The target is an ABM domain-containing protein from the Terrabacteria group, possibly a single domain of it: MNKDKKMTHTSMAYFSCKEGMGEVLLPAVLEGLTETRAFEGNLSIHTFVDQDNSDRIILWEQWATRENYEAYLHWRVETGMIEGLTPFLTEPPQFTHLEPKD

The starting binder is a nanobody (VHH) of 125 residues: EVQLLESGGGEVQPGGSLRLSCAASGFTFSDIAESWYRQAPGKQREWVSTIYDDGSIKYAESVKGRFTISRDNAKNTLYLQMSSLRAEDTAVYYCAKVTKSGRGGGGYYNLTLYWGQGTLVTVKP

Modelled complex:
Amino acid sequence: MNKDKKMTHTSMAYFSCKEGMGEVLLPAVLEGLTETRAFEGNLSIHTFVDQDNSDRIILWEQWATRENYEAYLHWRVETGMIEGLTPFLTEPPQFTHLEPKD
Amino acid sequence: EVQLLESGGGEVQPGGSLRLSCAASGFTFSDIAESWYRQAPGKQREWVSTIYDDGSIKYAESVKGRFTISRDNAKNTLYLQMSSLRAEDTAVYYCAKVTKSGRGGGGYYNLTLYWGQGTLVTVKP
């Protein structure tokens, strides 16, 4: 992303999966990204797995505005994302709003 | 709704063998993975092994070469063959099943994780 563009919103989601559950959860995460990419204001989303721990899943996201991301996250919460993820995680999912420094 | 019932636990001497079974009942629509976990007293539940829907299998390092996971689809039963048992294998063993359910309403994932009630394996010191 060129840093000279209008300010966009960067967010990161971090899922700490129960041992052995990262590989189970990952395909479902990837399938859900179709809806994420279609949601108003989504510019990009990329999925990573920690190379040293396949039970750590990271989503790195760009949104047109923070309000777009918050509306998306609210929609996911209301449609059961947290309840669906919780059995597979060791702790609640972390969602972080990032301020660019360069 | 899926119900899981483990059996086959008991007391065994070091170096011994046990075979655990996990009989599944109820309707299952799409199985994603079937797993064994274990929990020793005062410890967190620890992953042991998983067999995935494509037939691939993974083991925790601590049990590789000693434990074998398998599945009998006709009996809807998951097995764990344990050999060369050690005192540190003493735990309650749980089976787990992940299914993809048909819940509507836009849930991010239609995955359901089921747990059995556990079967105790005691390896004498």

The site is a mostly helical surface. Target Val24, Leu25, Ala28, Val29, Met81, Leu85 and Phe88 form a nonpolar patch, with acidic Glu23 and Glu31 and the loop from Lys18 to Met21 nearby. The binder lays its CDR3 loop across the patch, meets Glu23 with CDR2, and holds the target loop with framework Tyr37 and Trp47.

Numbering is sequential along each chain and follows no antibody scheme. Every replacement is made in the binder. All structures and binding effects described here are computed, and none is measured.

## Trial 1: positions 108, 109 and 111

CDR3 takes leucine in place of Tyr108, asparagine in place of Tyr109 and phenylalanine in place of Leu111. On the target, the first tyrosine touches Gly32, Arg76 and Met81, the second Ala28, Val29 and Leu85, and the leucine Ala28 and Phe88. Computed binding goes down sharply from the start. No reliable pose emerges, and no single replacement can be blamed.

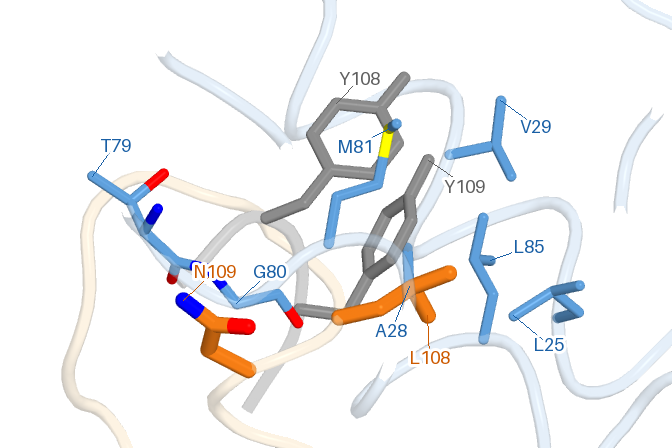
Leucine in place of Tyr108 and asparagine in place of Tyr109, laid onto the earlier pose, with old side chains gray, new ones orange and target residues, including Val29 and Met81, blue. In every panel, a dashed line is a polar contact in that particular model; the description keeps to bonds found in a majority of the models.

## Trial 2: positions 52 and 113

This trial puts methionine in place of Tyr52 in CDR2 and glycine in place of Leu113 in CDR3. The tyrosine hydrogen-bonds to target Glu23 and touches Val24, while the leucine rests on target Met21, Pro87 and Phe88. The predicted loss is large. The binder cannot be placed with confidence, perhaps because glycine leaves a nonpolar patch uncovered.

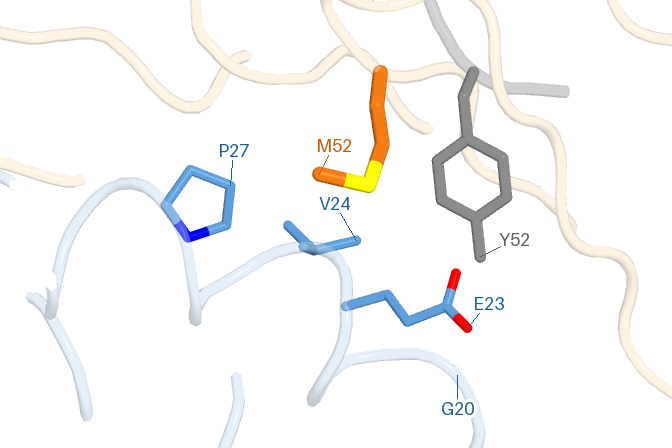
Methionine in place of Tyr52, with target Glu23 and Val24.

## Trial 3: positions 108 and 109

The binder gets phenylalanine in place of Tyr108, which lies against target Arg76 and Met81, and glycine in place of Tyr109, which covers target Ala28, Val29 and Leu85. The variant scores below the start. Phe108 reaches target Val29 and Leu85, but Gly109 only grazes the surface. Losing the side chain at 109 may outweigh anything the new ring adds.

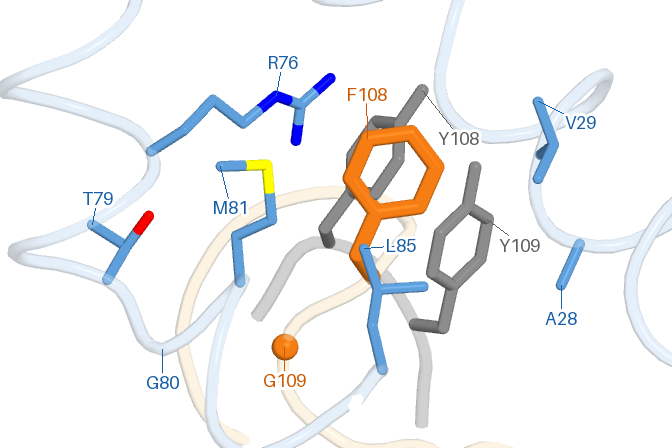
Phenylalanine in place of Tyr108 and glycine in place of Tyr109, with target Val29, Met81 and Leu85.

## Trial 4: positions 107, 109 and 112

Here CDR3 has threonine in place of Gly107, lysine in place of Tyr109 and methionine in place of Thr112. Gly107 shares a backbone hydrogen bond with target Thr79, Tyr109 sits on the nonpolar patch, and Thr112 brushes target Phe88. Computed binding goes down. The backbone bond disappears, Lys109 finds no stable partner, and Met112 stays peripheral. Either lost interaction could account for the drop.

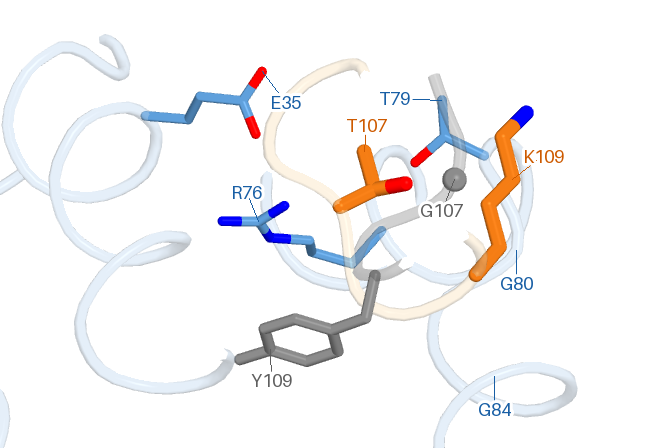
Lysine in place of Tyr109 and threonine in place of Gly107 near target Arg76 and Thr79, with the old binder laid onto the new pose.

## Trial 5: positions 109 and 113

The replacements are isoleucine in place of Tyr109, next to target Val29 and Leu85, and tyrosine in place of Leu113, next to target Met21, Pro87 and Phe88. Together they are predicted to be very harmful. Without a dependable pose, crowding by the larger ring at 113 is only a guess.

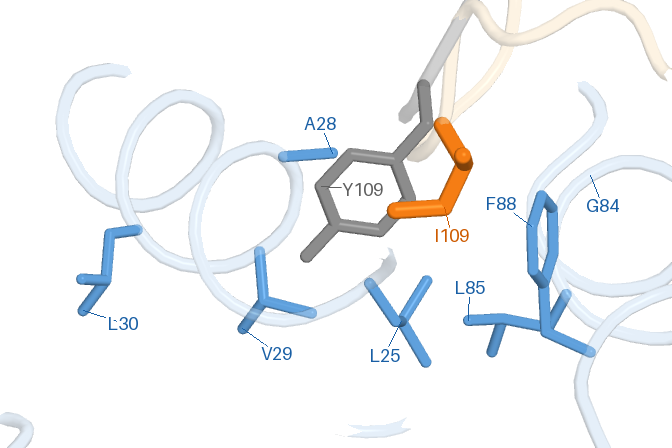
Isoleucine in place of Tyr109, with target Ala28, Val29 and Leu85.

## Trial 6: positions 108 and 109

Glutamate goes in place of Tyr108 and aspartate in place of Tyr109, whose rings together cover target Ala28, Val29, Met81 and Leu85. The result is far inferior by the score. No convincing complex forms, probably because two carboxylates would have to shed water to lie on a largely nonpolar surface.

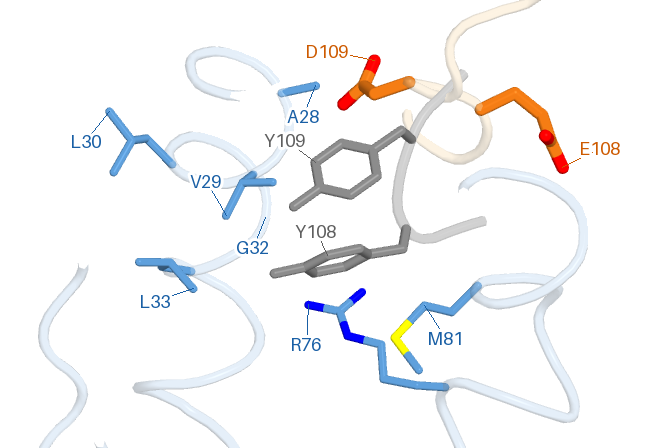
Glutamate in place of Tyr108 and aspartate in place of Tyr109, laid onto the earlier pose near target Val29, Arg76 and Met81.

## Trial 7: positions 106 and 108

This variant has lysine in place of Gly106, which skims target Arg76 and Thr79, and arginine in place of Tyr108, which touches target Gly32, Arg76 and Met81. It scores far below the start. Its placement is uncertain, though two new positive charges near target Arg76 would plausibly be repelled.

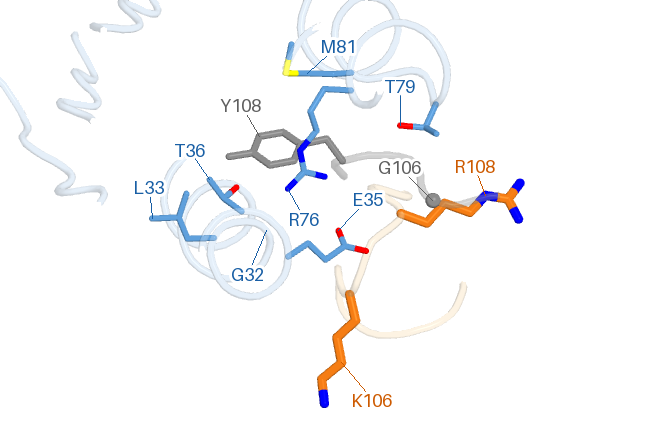
Arginine in place of Tyr108 and lysine in place of Gly106, laid onto the earlier pose near target Glu35 and Arg76.

## Trial 8: positions 32, 100 and 106

The binder takes leucine in place of Ile32 in CDR1, with histidine in place of Lys100 and aspartate in place of Gly106 in CDR3. Lys100 forms a salt bridge with target Glu31, while the other two hardly reach the target. A large predicted loss follows. Mostly neutral histidine would probably weaken the bridge, but there is no trustworthy pose to check.

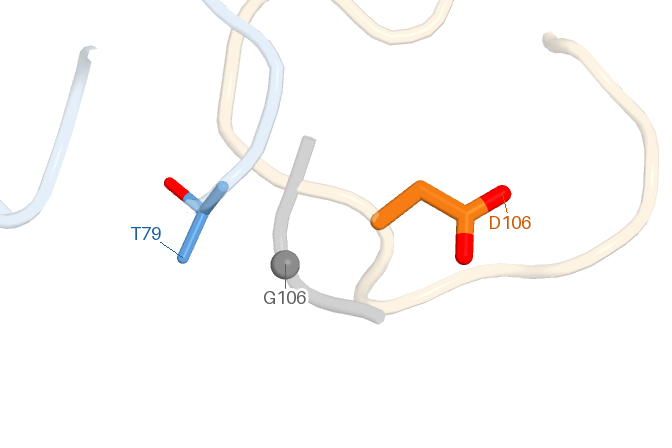
Aspartate in place of Gly106, with target Thr79.

## Trial 9: position 109

The only replacement is glycine in place of Tyr109, the ring over target Ala28, Val29 and Leu85. Computed binding goes down. Gly109 makes only glancing contact, and the binder's framework rearranges against the target loop, with Tyr37 moving its hydrogen bond from target Glu19 to Gly20. Position 109 seems to need a side chain, for packing or for steadying CDR3.

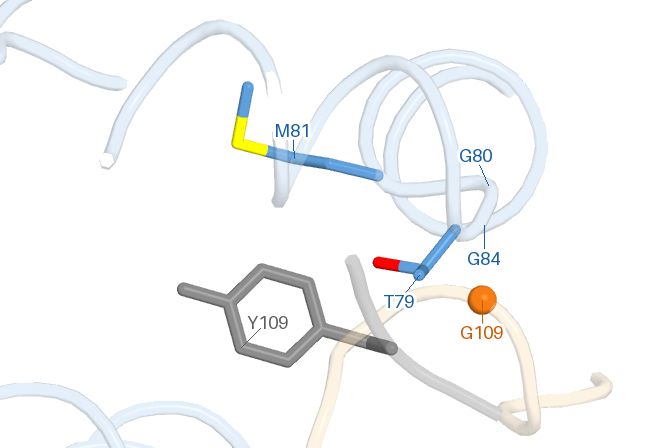
Glycine in place of Tyr109 near target Met81 and Gly84, with the old binder laid onto the new pose.

## Trial 10: position 109

Next comes isoleucine in place of Tyr109, again over target Ala28, Val29 and Leu85. It is predicted to be harmless, with no clear gain, so the start remains the best design so far. Ile109 touches target Glu31, whose salt bridge to binder Lys100 is lost. New hydrogen bonds may compensate, from binder Gly106 to target Arg76 and from binder Tyr108 to the target backbone. The tolerance of isoleucine points to Tyr113 as the likelier problem in trial 5.

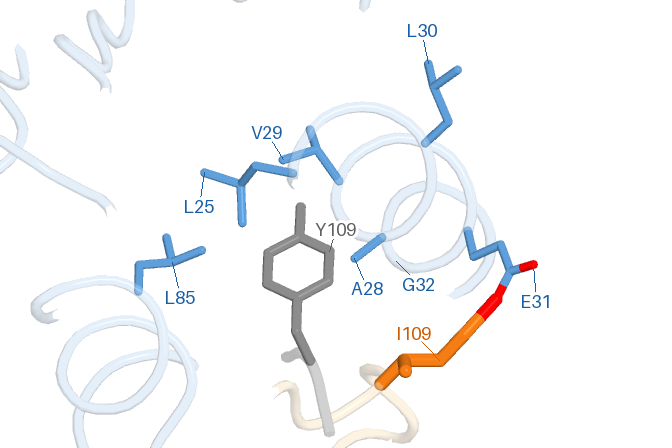
Isoleucine in place of Tyr109, with target Ala28, Val29 and Glu31.

## Trial 11: positions 52 and 113

This trial pairs glutamate in place of Tyr52, a partner of target Glu23 and Val24, with valine in place of Leu113, which meets target Met21, Pro87 and Phe88. Computed binding goes down steeply. The pose is unresolved. Glu52 may repel target Glu23, and valine may be too short to do the leucine's job.

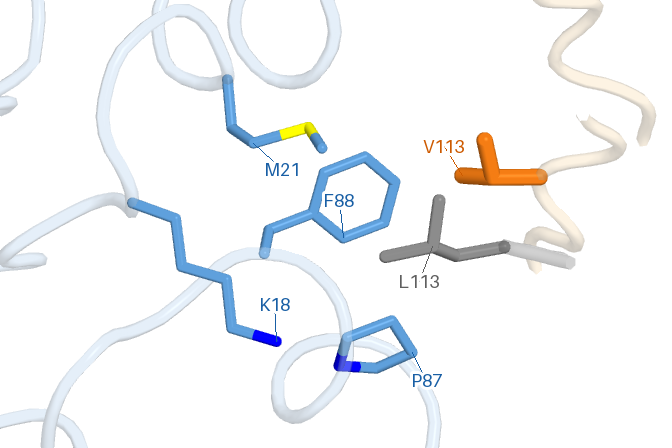
Valine in place of Leu113, with target Met21, Pro87 and Phe88.

## Trial 12: position 52

CDR2 receives lysine in place of Tyr52, which hydrogen-bonds to target Glu23 and leans on it and Val24. The variant scores above the start and becomes the best design so far. Lys52 lies along target Glu23 and forms a salt bridge with it. Pairing charges appears to be worth more here than the ring's contacts.

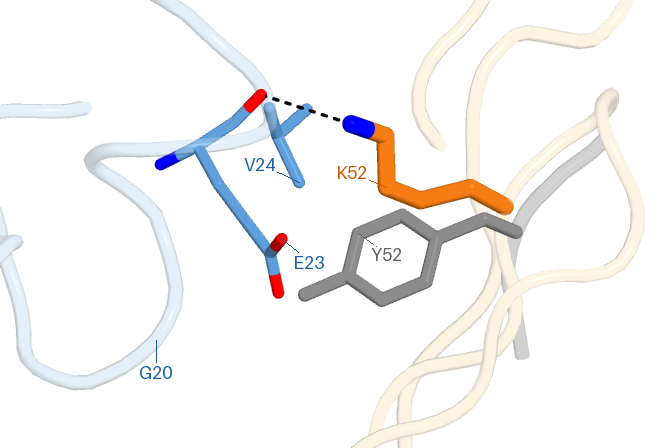
Lysine in place of Tyr52, with target Glu23 and Val24.

## Trial 13: positions 100 and 109

With Lys52 kept, the binder takes arginine in place of Lys100 and proline in place of Tyr109. Lys100 pairs with target Glu31, and in this design the tyrosine touches target Leu25, Val29, Met81 and Leu85. There is a predicted gain, and both replacements carry forward. Arg100 keeps the salt bridge, while Pro109 settles against target Leu25, Gly84 and Leu85. Proline may stiffen the loop, or arginine may pair more favorably, but their effects are not separated.

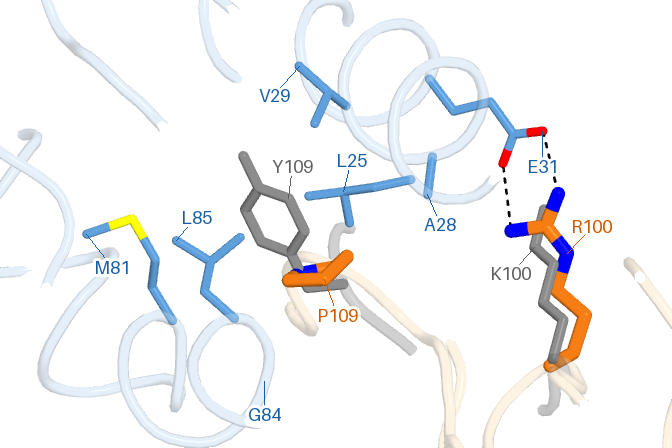
Proline in place of Tyr109 and arginine in place of Lys100, with target Leu25, Glu31 and Leu85.

## Trial 14: positions 58, 108 and 109

The variant has leucine in place of Lys58 in CDR2, methionine in place of Tyr108 and tyrosine in place of Pro109. Lys58 bridges to target Glu23, Tyr108 touches target Val29, Gly32, Arg76 and Met81, and Pro109 meets target Leu25, Gly84 and Leu85. By the score it is inferior to the best design so far. Leu58 cannot form the salt bridge, and binder positions 109 and 111 both lose target Leu25. Either change could contribute.

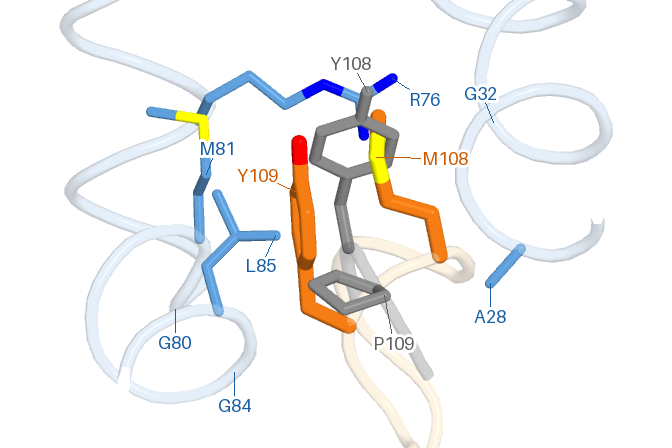
Methionine in place of Tyr108 and tyrosine in place of Pro109, with target Arg76, Met81 and Leu85.

## Trial 15: positions 98 and 109

CDR3 gets leucine in place of Val98, which rests on target Val24 and Phe88, and arginine in place of Pro109, beside target Leu25 and Leu85. The pair is predicted to be strongly harmful. No pose is well supported. A charge on the nonpolar patch and extra bulk at 98 are both possible causes.

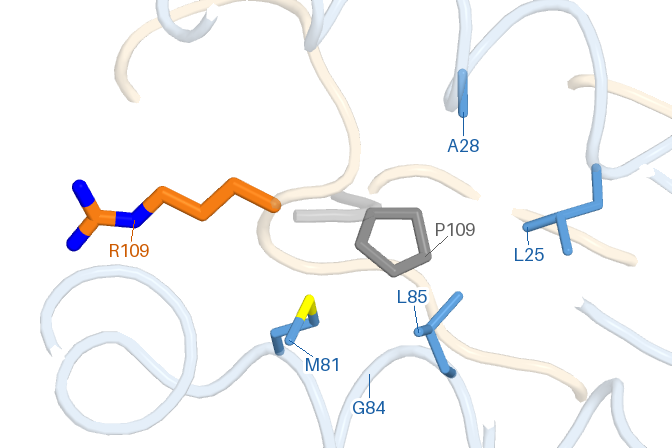
Arginine in place of Pro109, laid onto the earlier pose near target Leu25 and Leu85.

## Trial 16: positions 30, 108 and 109

This trial puts glycine in place of Ser30, phenylalanine in place of Tyr108 and isoleucine in place of Pro109. Ser30, in CDR1, has no lasting target contact. Tyr108 touches target Val29, Gly32, Arg76 and Met81, and Pro109 meets target Leu25, Gly84 and Leu85. Computed binding goes up, and all three are kept.

Phe108 retains the tyrosine's contacts and adds target Phe15, Leu33 and Leu85. Ile109 covers target Leu25, Ala28, Val29 and Leu85, while binder Gly30 stays out of steady contact. Without a hydroxyl, the ring can probably sit deeper among nonpolar residues, although no replacement is isolated here.

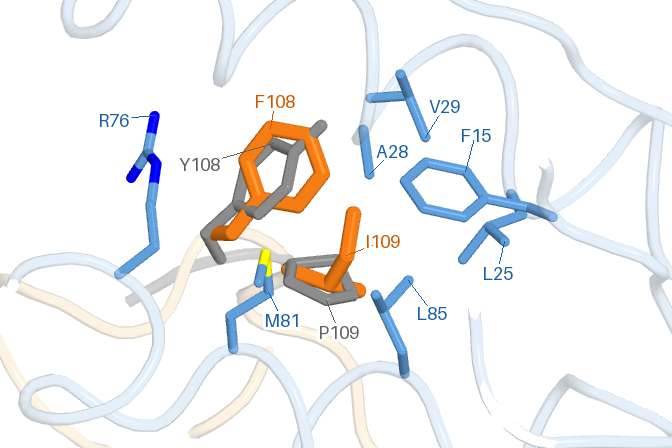
Phenylalanine in place of Tyr108 and isoleucine in place of Pro109, with target Phe15, Val29 and Leu85.

## Trial 17: positions 108, 109 and 111

The binder takes leucine in place of Phe108, arginine in place of Ile109 and tyrosine in place of Leu111. The old residues span the target's nonpolar surface from Phe15 to Phe88. The variant scores far below the best design so far. The pose shifts: Leu108 misses target Phe15 and Leu33, and Tyr111 adds target Leu25. Arg109 bridges to target Glu35 but sits near the like charge of target Arg76. The new bridge apparently cannot repay the lost packing.

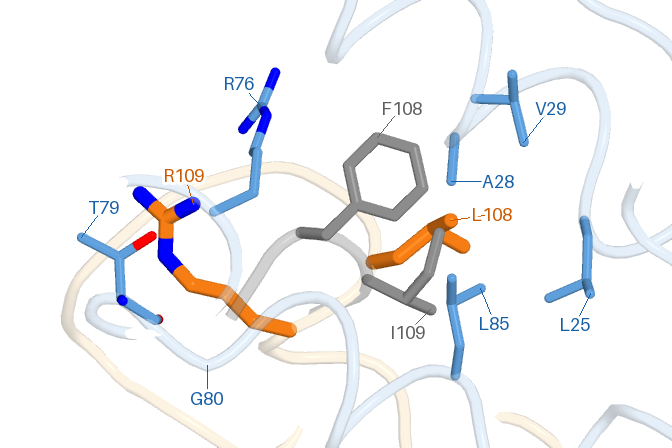
Leucine in place of Phe108 and arginine in place of Ile109 near target Val29 and Arg76, with the old binder laid onto the new pose.

## Trial 18: position 111

The single replacement is threonine in place of Leu111, which touches target Ala28 and Phe88. It brings a large predicted loss. Thr111 keeps Phe88 but loses Ala28, and binder Gly106 gains a backbone hydrogen bond to target Arg76. Threonine is probably too short and polar for this spot.

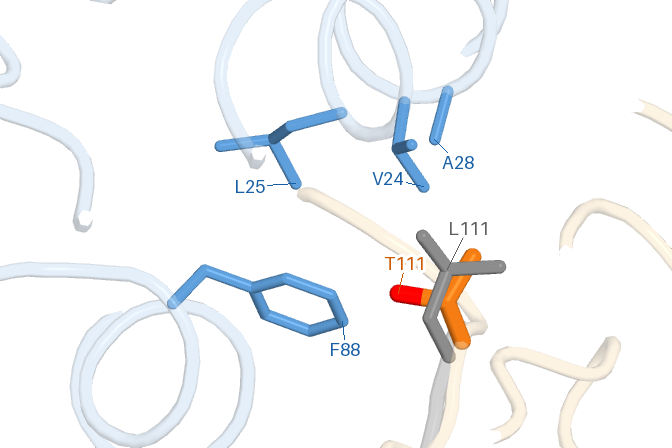
Threonine in place of Leu111, with target Ala28 and Phe88.

## Trial 19: position 108

Glutamine goes in place of Phe108, whose pocket includes target Phe15, Val29, Leu33 and Met81. Computed binding goes down. Gln108 gives up that packing and hydrogen-bonds to the backbone of target Thr79, while binder Gly107 gains hydrogen bonds of its own. These polar contacts seem a poor trade for a filled pocket.

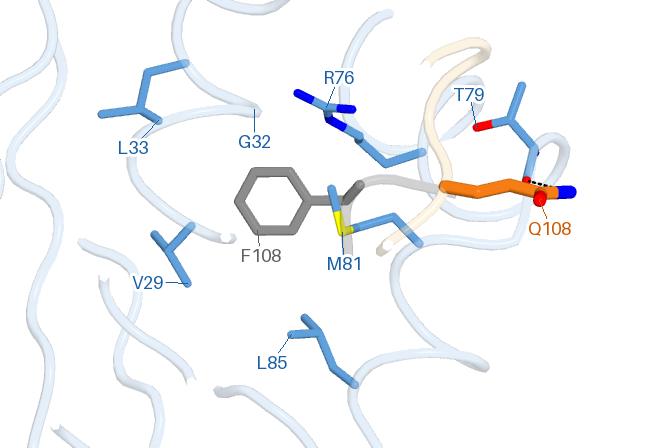
Glutamine in place of Phe108, with target Leu33, Thr79 and Met81.

## The final design

The best design overall comes from trial 16: EVQLLESGGGEVQPGGSLRLSCAASGFTFGDIAESWYRQAPGKQREWVSTIKDDGSIKYAESVKGRFTISRDNAKNTLYLQMSSLRAEDTAVYYCAKVTRSGRGGGGFINLTLYWGQGTLVTVKP

It carries Gly30, Lys52, Arg100, Phe108 and Ile109. Its computed binding is far above that of the start, and its interface is predicted with confidence.

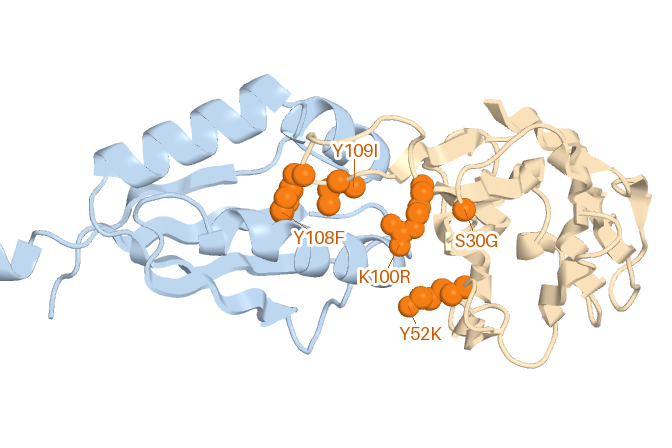
The final complex, with the target pale blue, the binder pale orange and side chains that differ from the start as orange spheres.

## What the target wants

The predictions favor a nonpolar CDR3 face on the target's helices. Binder Phe108 fills the pocket by target Phe15 and Leu33. Position 109 suits a nonpolar side chain such as isoleucine and need not be aromatic. Binder Leu111 spans target Ala28 and Phe88, and binder Val98 and Leu113 also meet Phe88, though these last two are changed only in combinations.

Around that core, the predictions favor positive side chains facing target acids: binder Arg100 at Glu31, and binder Lys52 and Lys58 near Glu23. Lys52 gives a predicted gain on its own, although its salt bridge is not among the final contacts. Binder Tyr37 and Trp47 still hold the target loop, and the backbone of binder Gly107 bonds to target Thr79.

The predictions disfavor glutamine at 108, glycine at 109 and threonine at 111, along with every tested combination that puts a charge at 108 or 109. In these models, new hydrogen bonds and salt bridges do not make up for stripping the nonpolar core.